Scientist: What is the target?

Colleague: It is an MPN domain-containing protein from Chloroflexota, possibly just one domain of it. The binder is a nanobody of 121 residues.

Scientist: The target sequence is: MQALEQEHLRVMLLDRRNRVMEIVDLYRGSVSSSQIRVGEIFREAVRKNASAIIVAHNHPSGDPTPSPDDVAVTRAILQAGKLLDVDVLDHLVIGQGCWVSLKERGLGFS

The starting nanobody is: QVQLVESGGGSVQAGGSLRLSCAASGVTFSNLNMGWFRQAPGKQREFVAAILAEGNDTYYADSVKGRFTITRDNAKNTMYLQMDSLKPEDTAVYYCNAVEVDPYSPGEQYWGQGTQVTVSS

In silico complex, binder last:
């Protein structure tokens, strides 16, 4: 992820023991986090009966600082997860050799 | 004050059909992610079906897929669950559930009072 020239969004699907079942690559390109369709994030998780997910995306700039749009989209993901009975464990922003956890920072998760 | 009111529950023989309704008030209906959970006696509440505000994407638990259909009518502020080919194991209290889409908070979750569905063999 960190070496990518474009923005990528990936969803890690987890089973009941929090083991990674699959990593789903949802899109590549210049689409900002504000354009992420929340339903697409959960499509494979529900279809494959995942109990939890971790969402990750990169900033092509290499700066992992979450944007206001990243926080808003995190809230939308959490809101959908409550309804779908899928735990959203974290949202990670990946930069150049670094990353930020929105859960650890209390961004969107609180 | 947000209120969710279920209706349409009742008793039916196996193989029959019921249609549940959930009317919402006190909130902008088009901003709600909405769904149904159910709880049978002695069991934990379980997910049944959901319809998201964005895109009207629908989701179903495996146990009901192909038999239940969730829809929404924003003009009537109402969500529906069409339940076909009902089985005795579908017997439960069905709860309407909603989570508001809110960019500034995690979103509050609202529950209805529940409606009983009983499927006899």
């Amino acid at each position: 992820m960190q070496a990518l020239e474009q923005e990528h969004l990936r969803v890690m699907l987890l089973d009941r023991r929090n083991r990674v079942m699959e990593i789903v690559d949802l899109y590549r390109g210049s689409v900002s986090s504000s354009q992420i369709r929340v339903g697409e994030i959960f499509r494979e998780a529900v279809r494959k009966n995942a109990s939890a997910i971790i969402v990750a995306h990169n900033h092509p700039s290499g700066d992992p600082t979450p944007s206001p749009d990243d926080v808003a989209v995190t809230r939308a993901i959490l809101q959908a997860g409550k309804l779908l009975d899928v735990d959203v464990l974290d949202h990670l922003v990946i930069g150049q050799g670094c990353w930020v956890s929105l859960k650890e920072r209390g961004l969107g998760f609180s | 004050q947000v209120q969710l009111v279920e209706s349409g529950g009742g008793s039916v023989q196996a193989g029959g059909s019921l249609r549940l309704s959930c009317a919402a008030s006190g909130v902008t209906f088009s901003n709600l992610n909405m769904g149904w959970f159910r709880q049978a006696p002695g069991k934990q509440r379980e997910f049944v079906a959901a319809i998201l505000a964005e895109g009207n994407d629908t989701y179903y638990a495996d146990s009901v897929k192909g038999r239940f259909t969730i829809t929404r009518d924003n003009a009537k502020n109402t969500m529906y669950l069409q339940m076909d080919s009902l089985k005795p194991e579908d017997t439960a209290v069905y709860y309407c559930n909603a989570v508001e889409v809110d960019p500034y908070s995690p979103g509050e979750q609202y529950w209805g009072q529940g409606t009983q569905v009983t499927v006899s063999s």

Where does it sit?

Colleague: On two helical stretches of the target, one carrying Val38, Gly39, Phe42, Arg43 and Val46, the other Arg75, Gln79, Ala80, Lys82, Leu83 and Leu84. Target Arg37 and Asp85 lie in adjoining loops. Numbering is sequential along each chain, with no antibody scheme. All structures and outcomes here are computed, with each verdict resting on a predicted interface score rather than an experiment.

Scientist: Take Met34Phe in the binder's CDR1. The methionine only grazes target Leu83. What happens?

Colleague: The substitution is predicted to be harmless, with no gain either. Phenylalanine stays just as peripheral, and binder Asn97 loses its packing against target Leu83. The starting design remains the current lead.

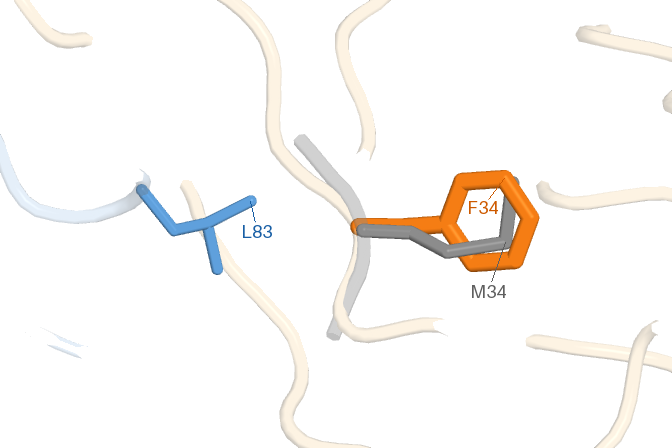
Met34Phe beside target Leu83, with the old side chain gray, the new one orange and target residues blue. In every panel, a dashed line is a polar contact in that particular model; the text follows the consensus of the predictions, so the two can differ.

Scientist: What about Gly35Asp, next door? That glycine also has a marginal contact with target Leu83.

Colleague: It is predicted to impair binding severely, and the variant cannot be placed reliably on the target. Plausibly there is little room here, and burying a carboxylate beside a leucine would be costly.

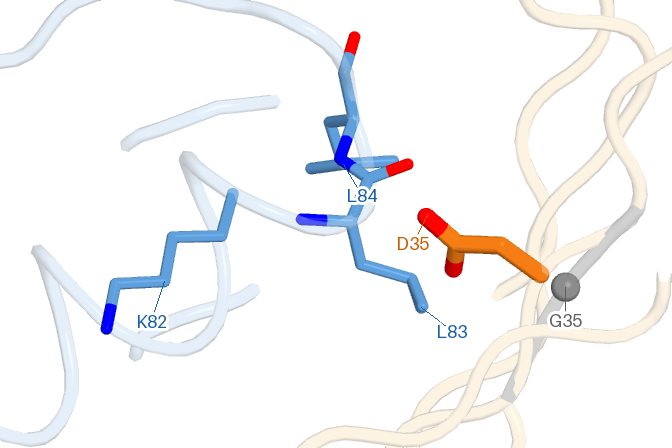
Gly35Asp laid onto the earlier design's pose, with target Lys82, Leu83 and Leu84.

Scientist: In CDR3, Gly107 makes a backbone hydrogen bond to target Lys82. How does Gly107Asn fare?

Colleague: It is inferior by the score, and its position on the target is uncertain. Asparagine could make the same backbone bond in principle, so the loop may depend on glycine's flexibility or small size.

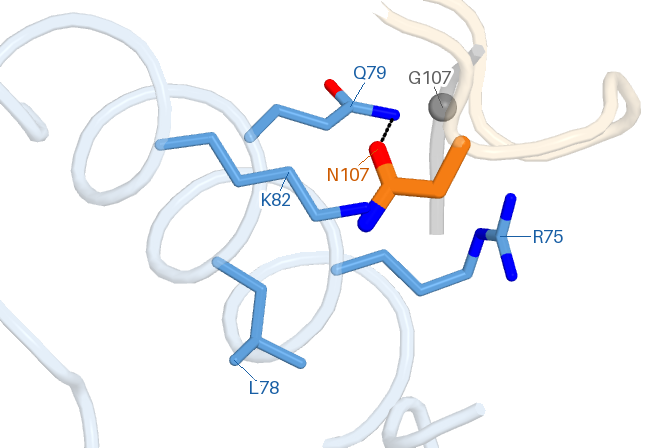
Gly107Asn with target Arg75, Leu78, Gln79 and Lys82.

Scientist: And Pro103Ile? The proline's backbone hydrogen-bonds to target Arg75.

Colleague: That is predicted to be harmful, with no trustworthy bound arrangement to inspect. Proline restricts the backbone, so replacing it may loosen the shape that presents CDR3 to the helix.

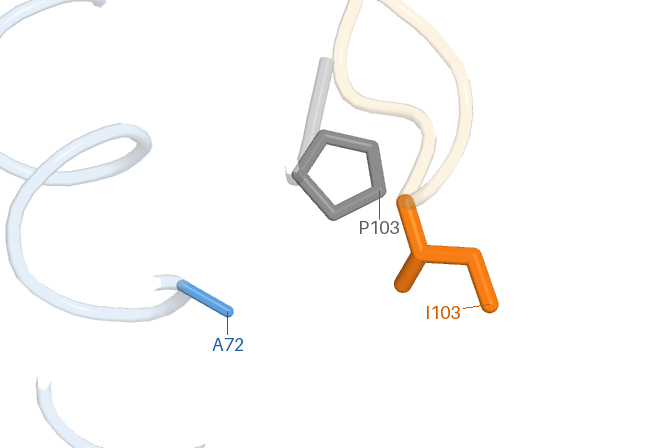
Pro103Ile near target Ala72.

Scientist: Consider Asn33Tyr/Leu52Val. In CDR1, Asn33 rests against target Leu83, and in CDR2, Leu52 rests against target Ala80.

Colleague: The pair is far inferior by the score, and no dependable pose emerges. Tyrosine might crowd the leucine, or valine might be too short to reach the helix, but I can't separate the two. The starting design is still the current lead.

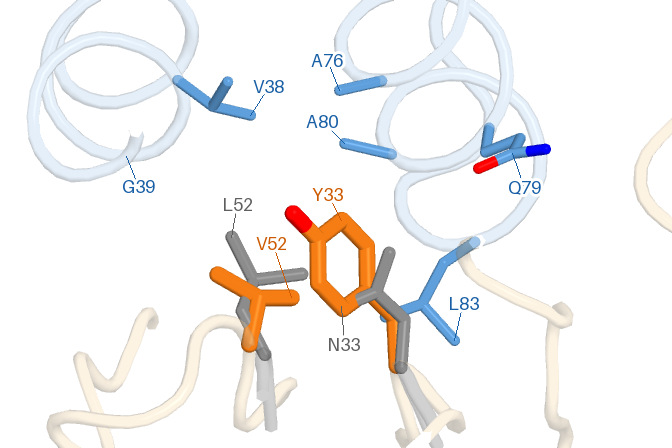
Asn33Tyr/Leu52Val with target Val38, Gly39, Ala76, Gln79, Ala80 and Leu83.

Scientist: Gly55 in CDR2 just brushes target Arg37. What does Gly55Tyr do?

Colleague: It is predicted to improve binding, and this variant becomes the current lead. The tyrosine lies against target Arg37, which already forms a salt bridge with binder Asp57. An aromatic ring suits arginine's flat, charged end and aliphatic stem, so the added surface probably explains the gain.

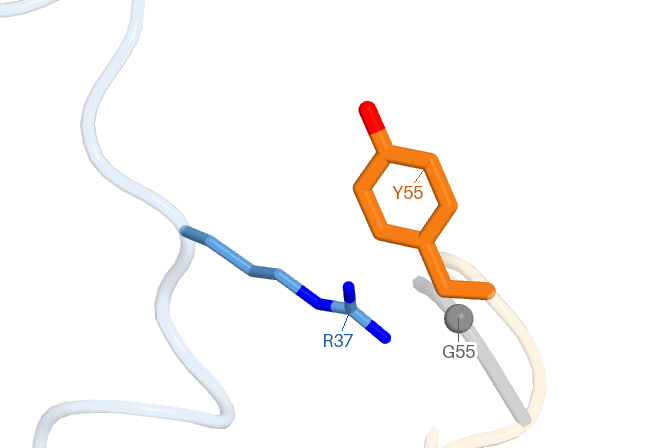
Gly55Tyr beside target Arg37.

Scientist: Then Tyr55Gly/Glu100Ile? It removes that ring from target Arg37 and replaces a CDR3 glutamate that hardly meets target Gln79.

Colleague: Together they are predicted to impair binding, so Tyr55 stays. Glycine returns to a faint contact, and isoleucine is no closer to target Gln79. Target Lys82 also loses packing from binder Val99 and a backbone hydrogen bond from binder Pro106. Losing the ring is a likely contributor, though the isoleucine's share is unknown.

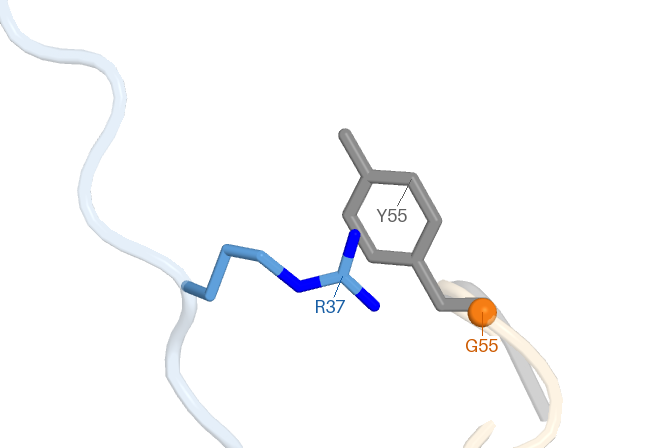
Tyr55Gly beside target Arg37.

Scientist: Tyr104 in CDR3 skims target Arg75. What is predicted for Tyr104Asp?

Colleague: It is essentially level by the score, and the current lead stands. Aspartate remains at the fringe of target Arg75 without forming a salt bridge, and binder Pro106 loses its backbone bond to target Lys82. An opposite charge nearby seems to offer little unless the groups actually meet.

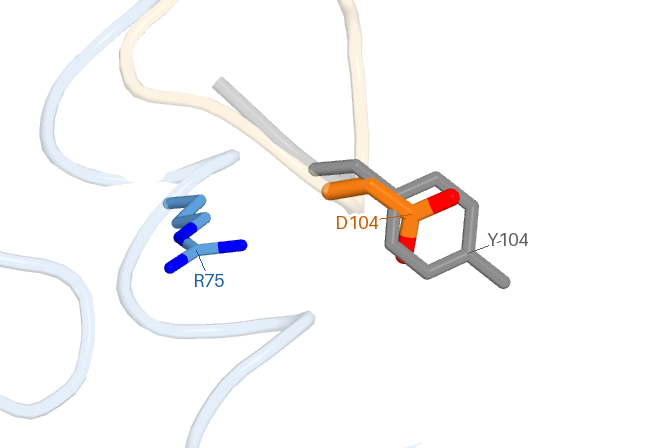
Tyr104Asp beside target Arg75.

Scientist: How about Leu52Asp, replacing the CDR2 leucine that lies against target Ala80?

Colleague: The prediction is that it is very harmful, and the complex has no reliable geometry. This patch is nonpolar, so aspartate would likely give up its water without finding a partner. The earlier variant with valine here also fared badly, although it carried a second substitution.

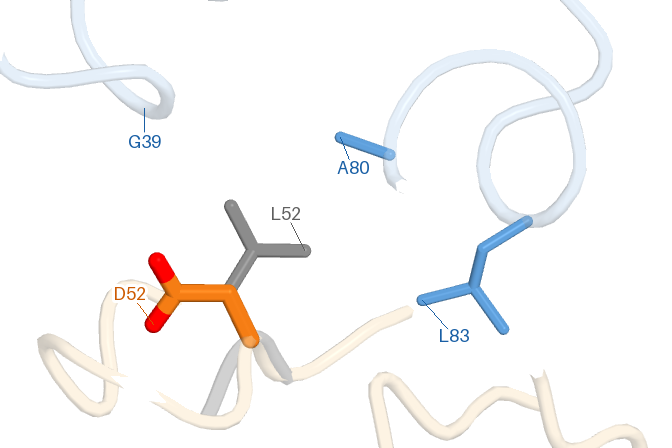
Leu52Asp laid onto the earlier design's pose, with target Gly39, Ala80 and Leu83.

Scientist: What of Pro106Thr/Gln109Ile in CDR3? The proline's backbone bonds to target Lys82, and the glutamine hydrogen-bonds to that lysine's backbone.

Colleague: This variant is superior by the score, and both substitutions join Tyr55 in the current lead. Thr106 keeps the backbone bond and nestles against target Phe109 and Ser110. Binder Ile109 gives up the hydrogen bond and only grazes target Lys82. Elsewhere, binder Asp62 gains a hydrogen bond to target Asn49, while binder Ala50 loses packing with target Leu83. The loop may settle more favorably, but this pair alone can't show which substitution matters.

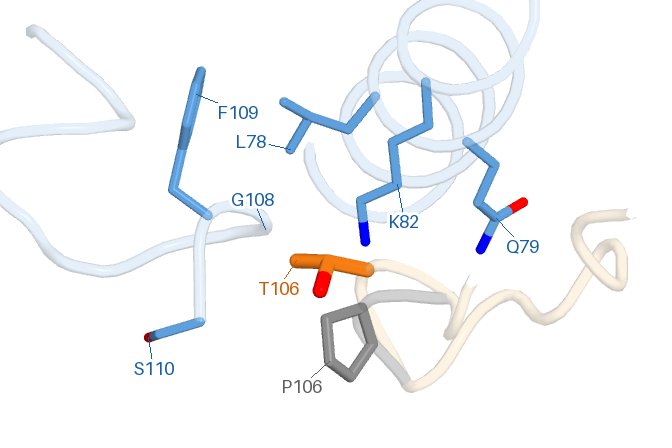
Pro106Thr with target Leu78, Gln79, Lys82, Gly108, Phe109 and Ser110.

Scientist: Now Val101Asp/Thr106Pro. Val101 in CDR3 is only lightly in touch with target Gln79, and Thr106 has the contacts you just described.

Colleague: Predicted binding is heavily impaired. Asp101 remains marginal at target Gln79, while Pro106 leaves target Lys82, Phe109 and Ser110 and merely brushes Arg75. Binder Ser105 loses its backbone bond to target Gln79 too. That suggests a displaced CDR3, with either substitution or both responsible.

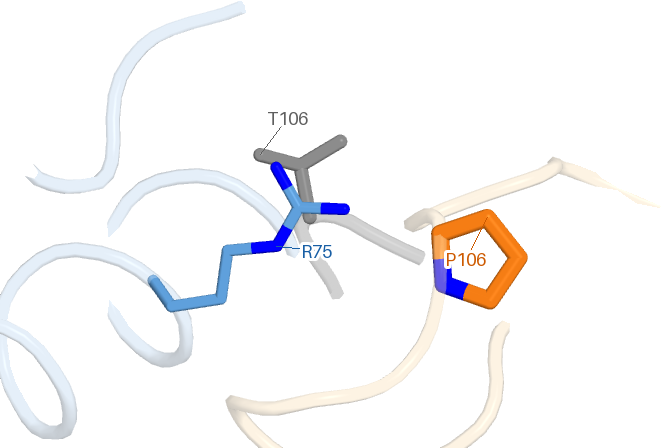
Thr106Pro near target Arg75, with the old binder laid onto the new pose.

Scientist: What if the tyrosine lying against target Arg37 is exchanged, with Tyr55Thr?

Colleague: That comes out inferior by the score, so the tyrosine is retained. Threonine still contacts target Arg37. Binder Ala50 regains target Leu83 and binder Thr106 adds a hydrogen bond to target Lys82, but binder Leu52 slips off target Ala80. Since glycine and threonine both trail tyrosine here, a broad ring probably serves the arginine better than a small residue.

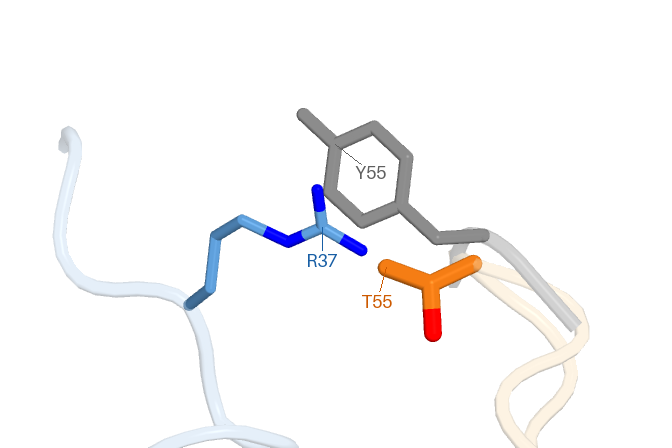
Tyr55Thr beside target Arg37.

Scientist: And Thr106Pro alone? The threonine holds target Lys82 through its backbone and touches target Phe109 and Ser110.

Colleague: By itself it is predicted to be harmless, about equal to the current lead, which keeps Thr106. Proline preserves those contacts and adds target Leu78. This points to Gln109Ile as the source of the earlier gain, although its contacts don't explain why. It also implicates Val101Asp in the large loss, at least alongside proline, perhaps because the valine supports the loop's shape.

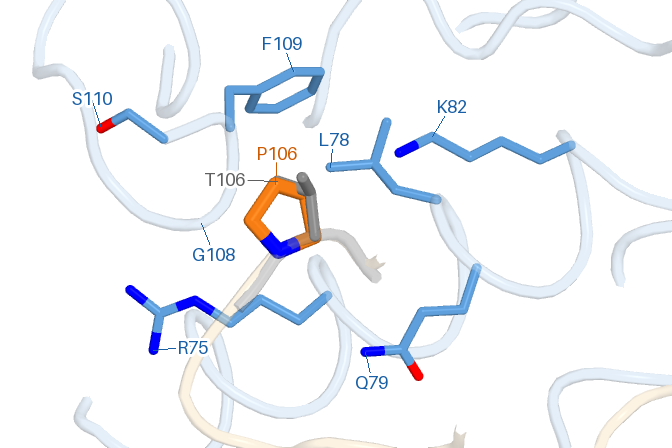
Thr106Pro with target Arg75, Leu78, Gln79, Lys82, Gly108, Phe109 and Ser110.

Scientist: In CDR2, Tyr59 hydrogen-bonds to the backbone of target Gly39 and presses against Gly39, Phe42, Arg43, Val46 and Leu84. How does Tyr59Leu compare?

Colleague: It is predicted to be helpful and is carried into the current lead. Leucine gives up the hydrogen bond and target Val46 but keeps the other packing. Binder framework residues Phe37 and Phe47 gain contacts with target Leu84 and Val46 respectively, and binder Leu52 shifts from target Ala80 to Val38. The bond from binder Asp62 to target Asn49 disappears, as does the backbone bond from binder Thr106 to target Lys82. The smaller side chain may let the nonpolar surfaces fit more closely, outweighing those losses.

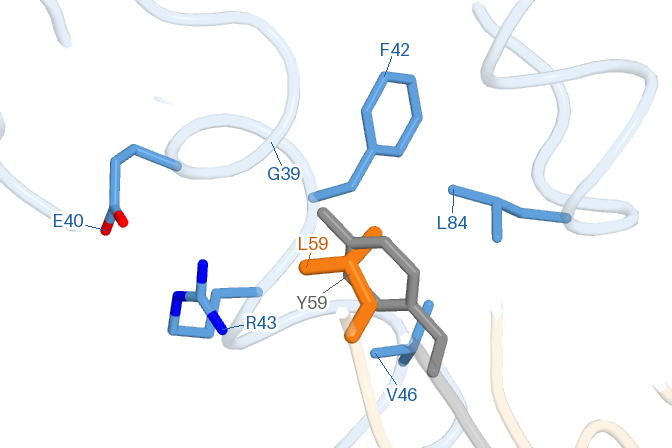
Tyr59Leu with target Gly39, Glu40, Phe42, Arg43, Val46 and Leu84.

Scientist: Ala50 in CDR2 now makes only glancing contact with target Leu83 and Leu84. What does Ala50Tyr give?

Colleague: A large predicted impairment of binding, with no credible placement on the target. A light contact need not mean spare room, and the ring probably collides with those leucines or with neighboring binder residues.

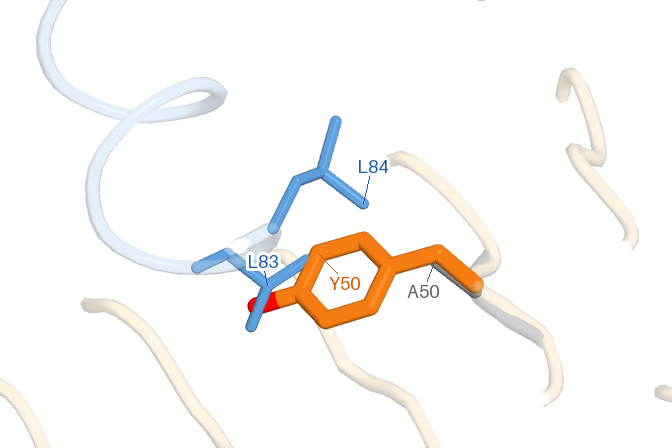
Ala50Tyr laid onto the earlier design's pose, with target Leu83 and Leu84.

Scientist: And Thr106Ser/Gly107Arg? Thr106 now leans on target Leu78 and hydrogen-bonds to target Lys82, which the backbone of Gly107 also engages.

Colleague: By the score it is greatly inferior. Arg107 keeps the backbone bond, but Ser106 scarcely reaches target Lys82. Binder Val99 loses that lysine as well, and binder Glu54 and Thr58 lose hydrogen bonds to target Val38 and Arg43, suggesting that the whole nanobody shifts. A side chain at binder position 107 may be unwelcome, as asparagine suggested, but serine could share the blame.

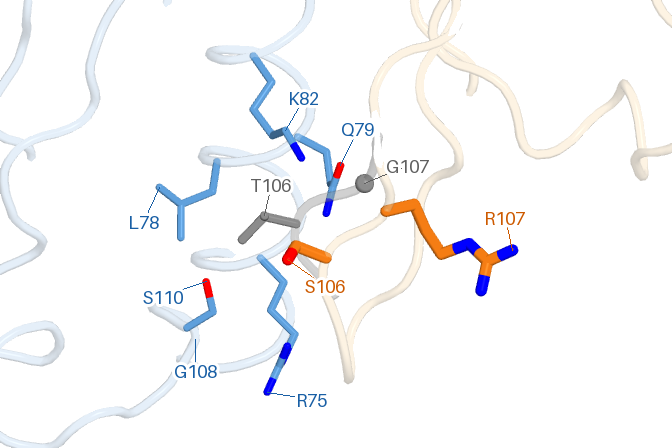
Thr106Ser/Gly107Arg with target Arg75, Leu78, Gln79, Lys82, Gly108 and Ser110.

Scientist: Which design is best overall?

Colleague: The one carrying Gly55Tyr/Tyr59Leu/Pro106Thr/Gln109Ile. It is far superior to the start by the score, and its interface is predicted with confidence. Its sequence is: QVQLVESGGGSVQAGGSLRLSCAASGVTFSNLNMGWFRQAPGKQREFVAAILAEYNDTLYADSVKGRFTITRDNAKNTMYLQMDSLKPEDTAVYYCNAVEVDPYSTGEIYWGQGTQVTVSS

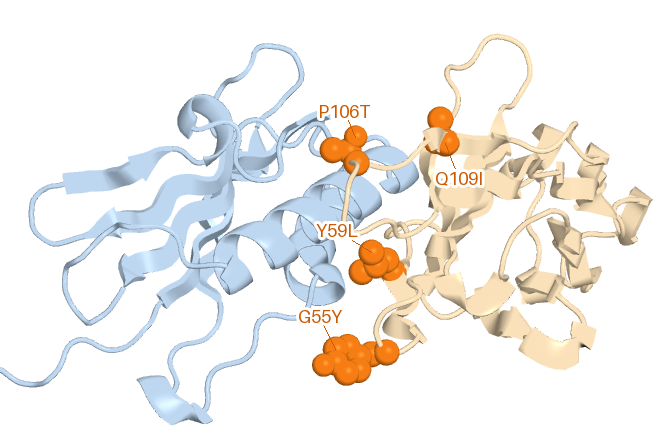
The whole final complex, with the target pale blue, the binder pale orange and the side chains that differ from the start as orange spheres.

Scientist: So what does this target want from a binder?

Colleague: The predictions favor a snug, largely nonpolar center. Binder Asn33, Phe37, Asn97 and Val99 surround target Leu83, while binder Phe37, Phe47 and Leu59 cover target Leu84. Leucine is preferred to tyrosine at binder position 59, beside target Phe42, and binder Leu52 supplies a hydrophobic partner for target Val38.

At the rim, they favor an aromatic ring at binder position 55 against target Arg37. The best model also has salt bridges from binder Asp57 to that arginine and from binder Asp62 to target Arg47, though neither is varied here.

CDR3 holds target Gln79 and Lys82 largely through backbone hydrogen bonds, so its shape appears to matter. The predictions favor keeping binder Val101, Pro103 and Gly107, with threonine or proline at 106 and Ile109, which lies against target Lys82 in the best model. They argue against aspartate at binder positions 35 and 52, and probably 101, and against a bulky ring at 50.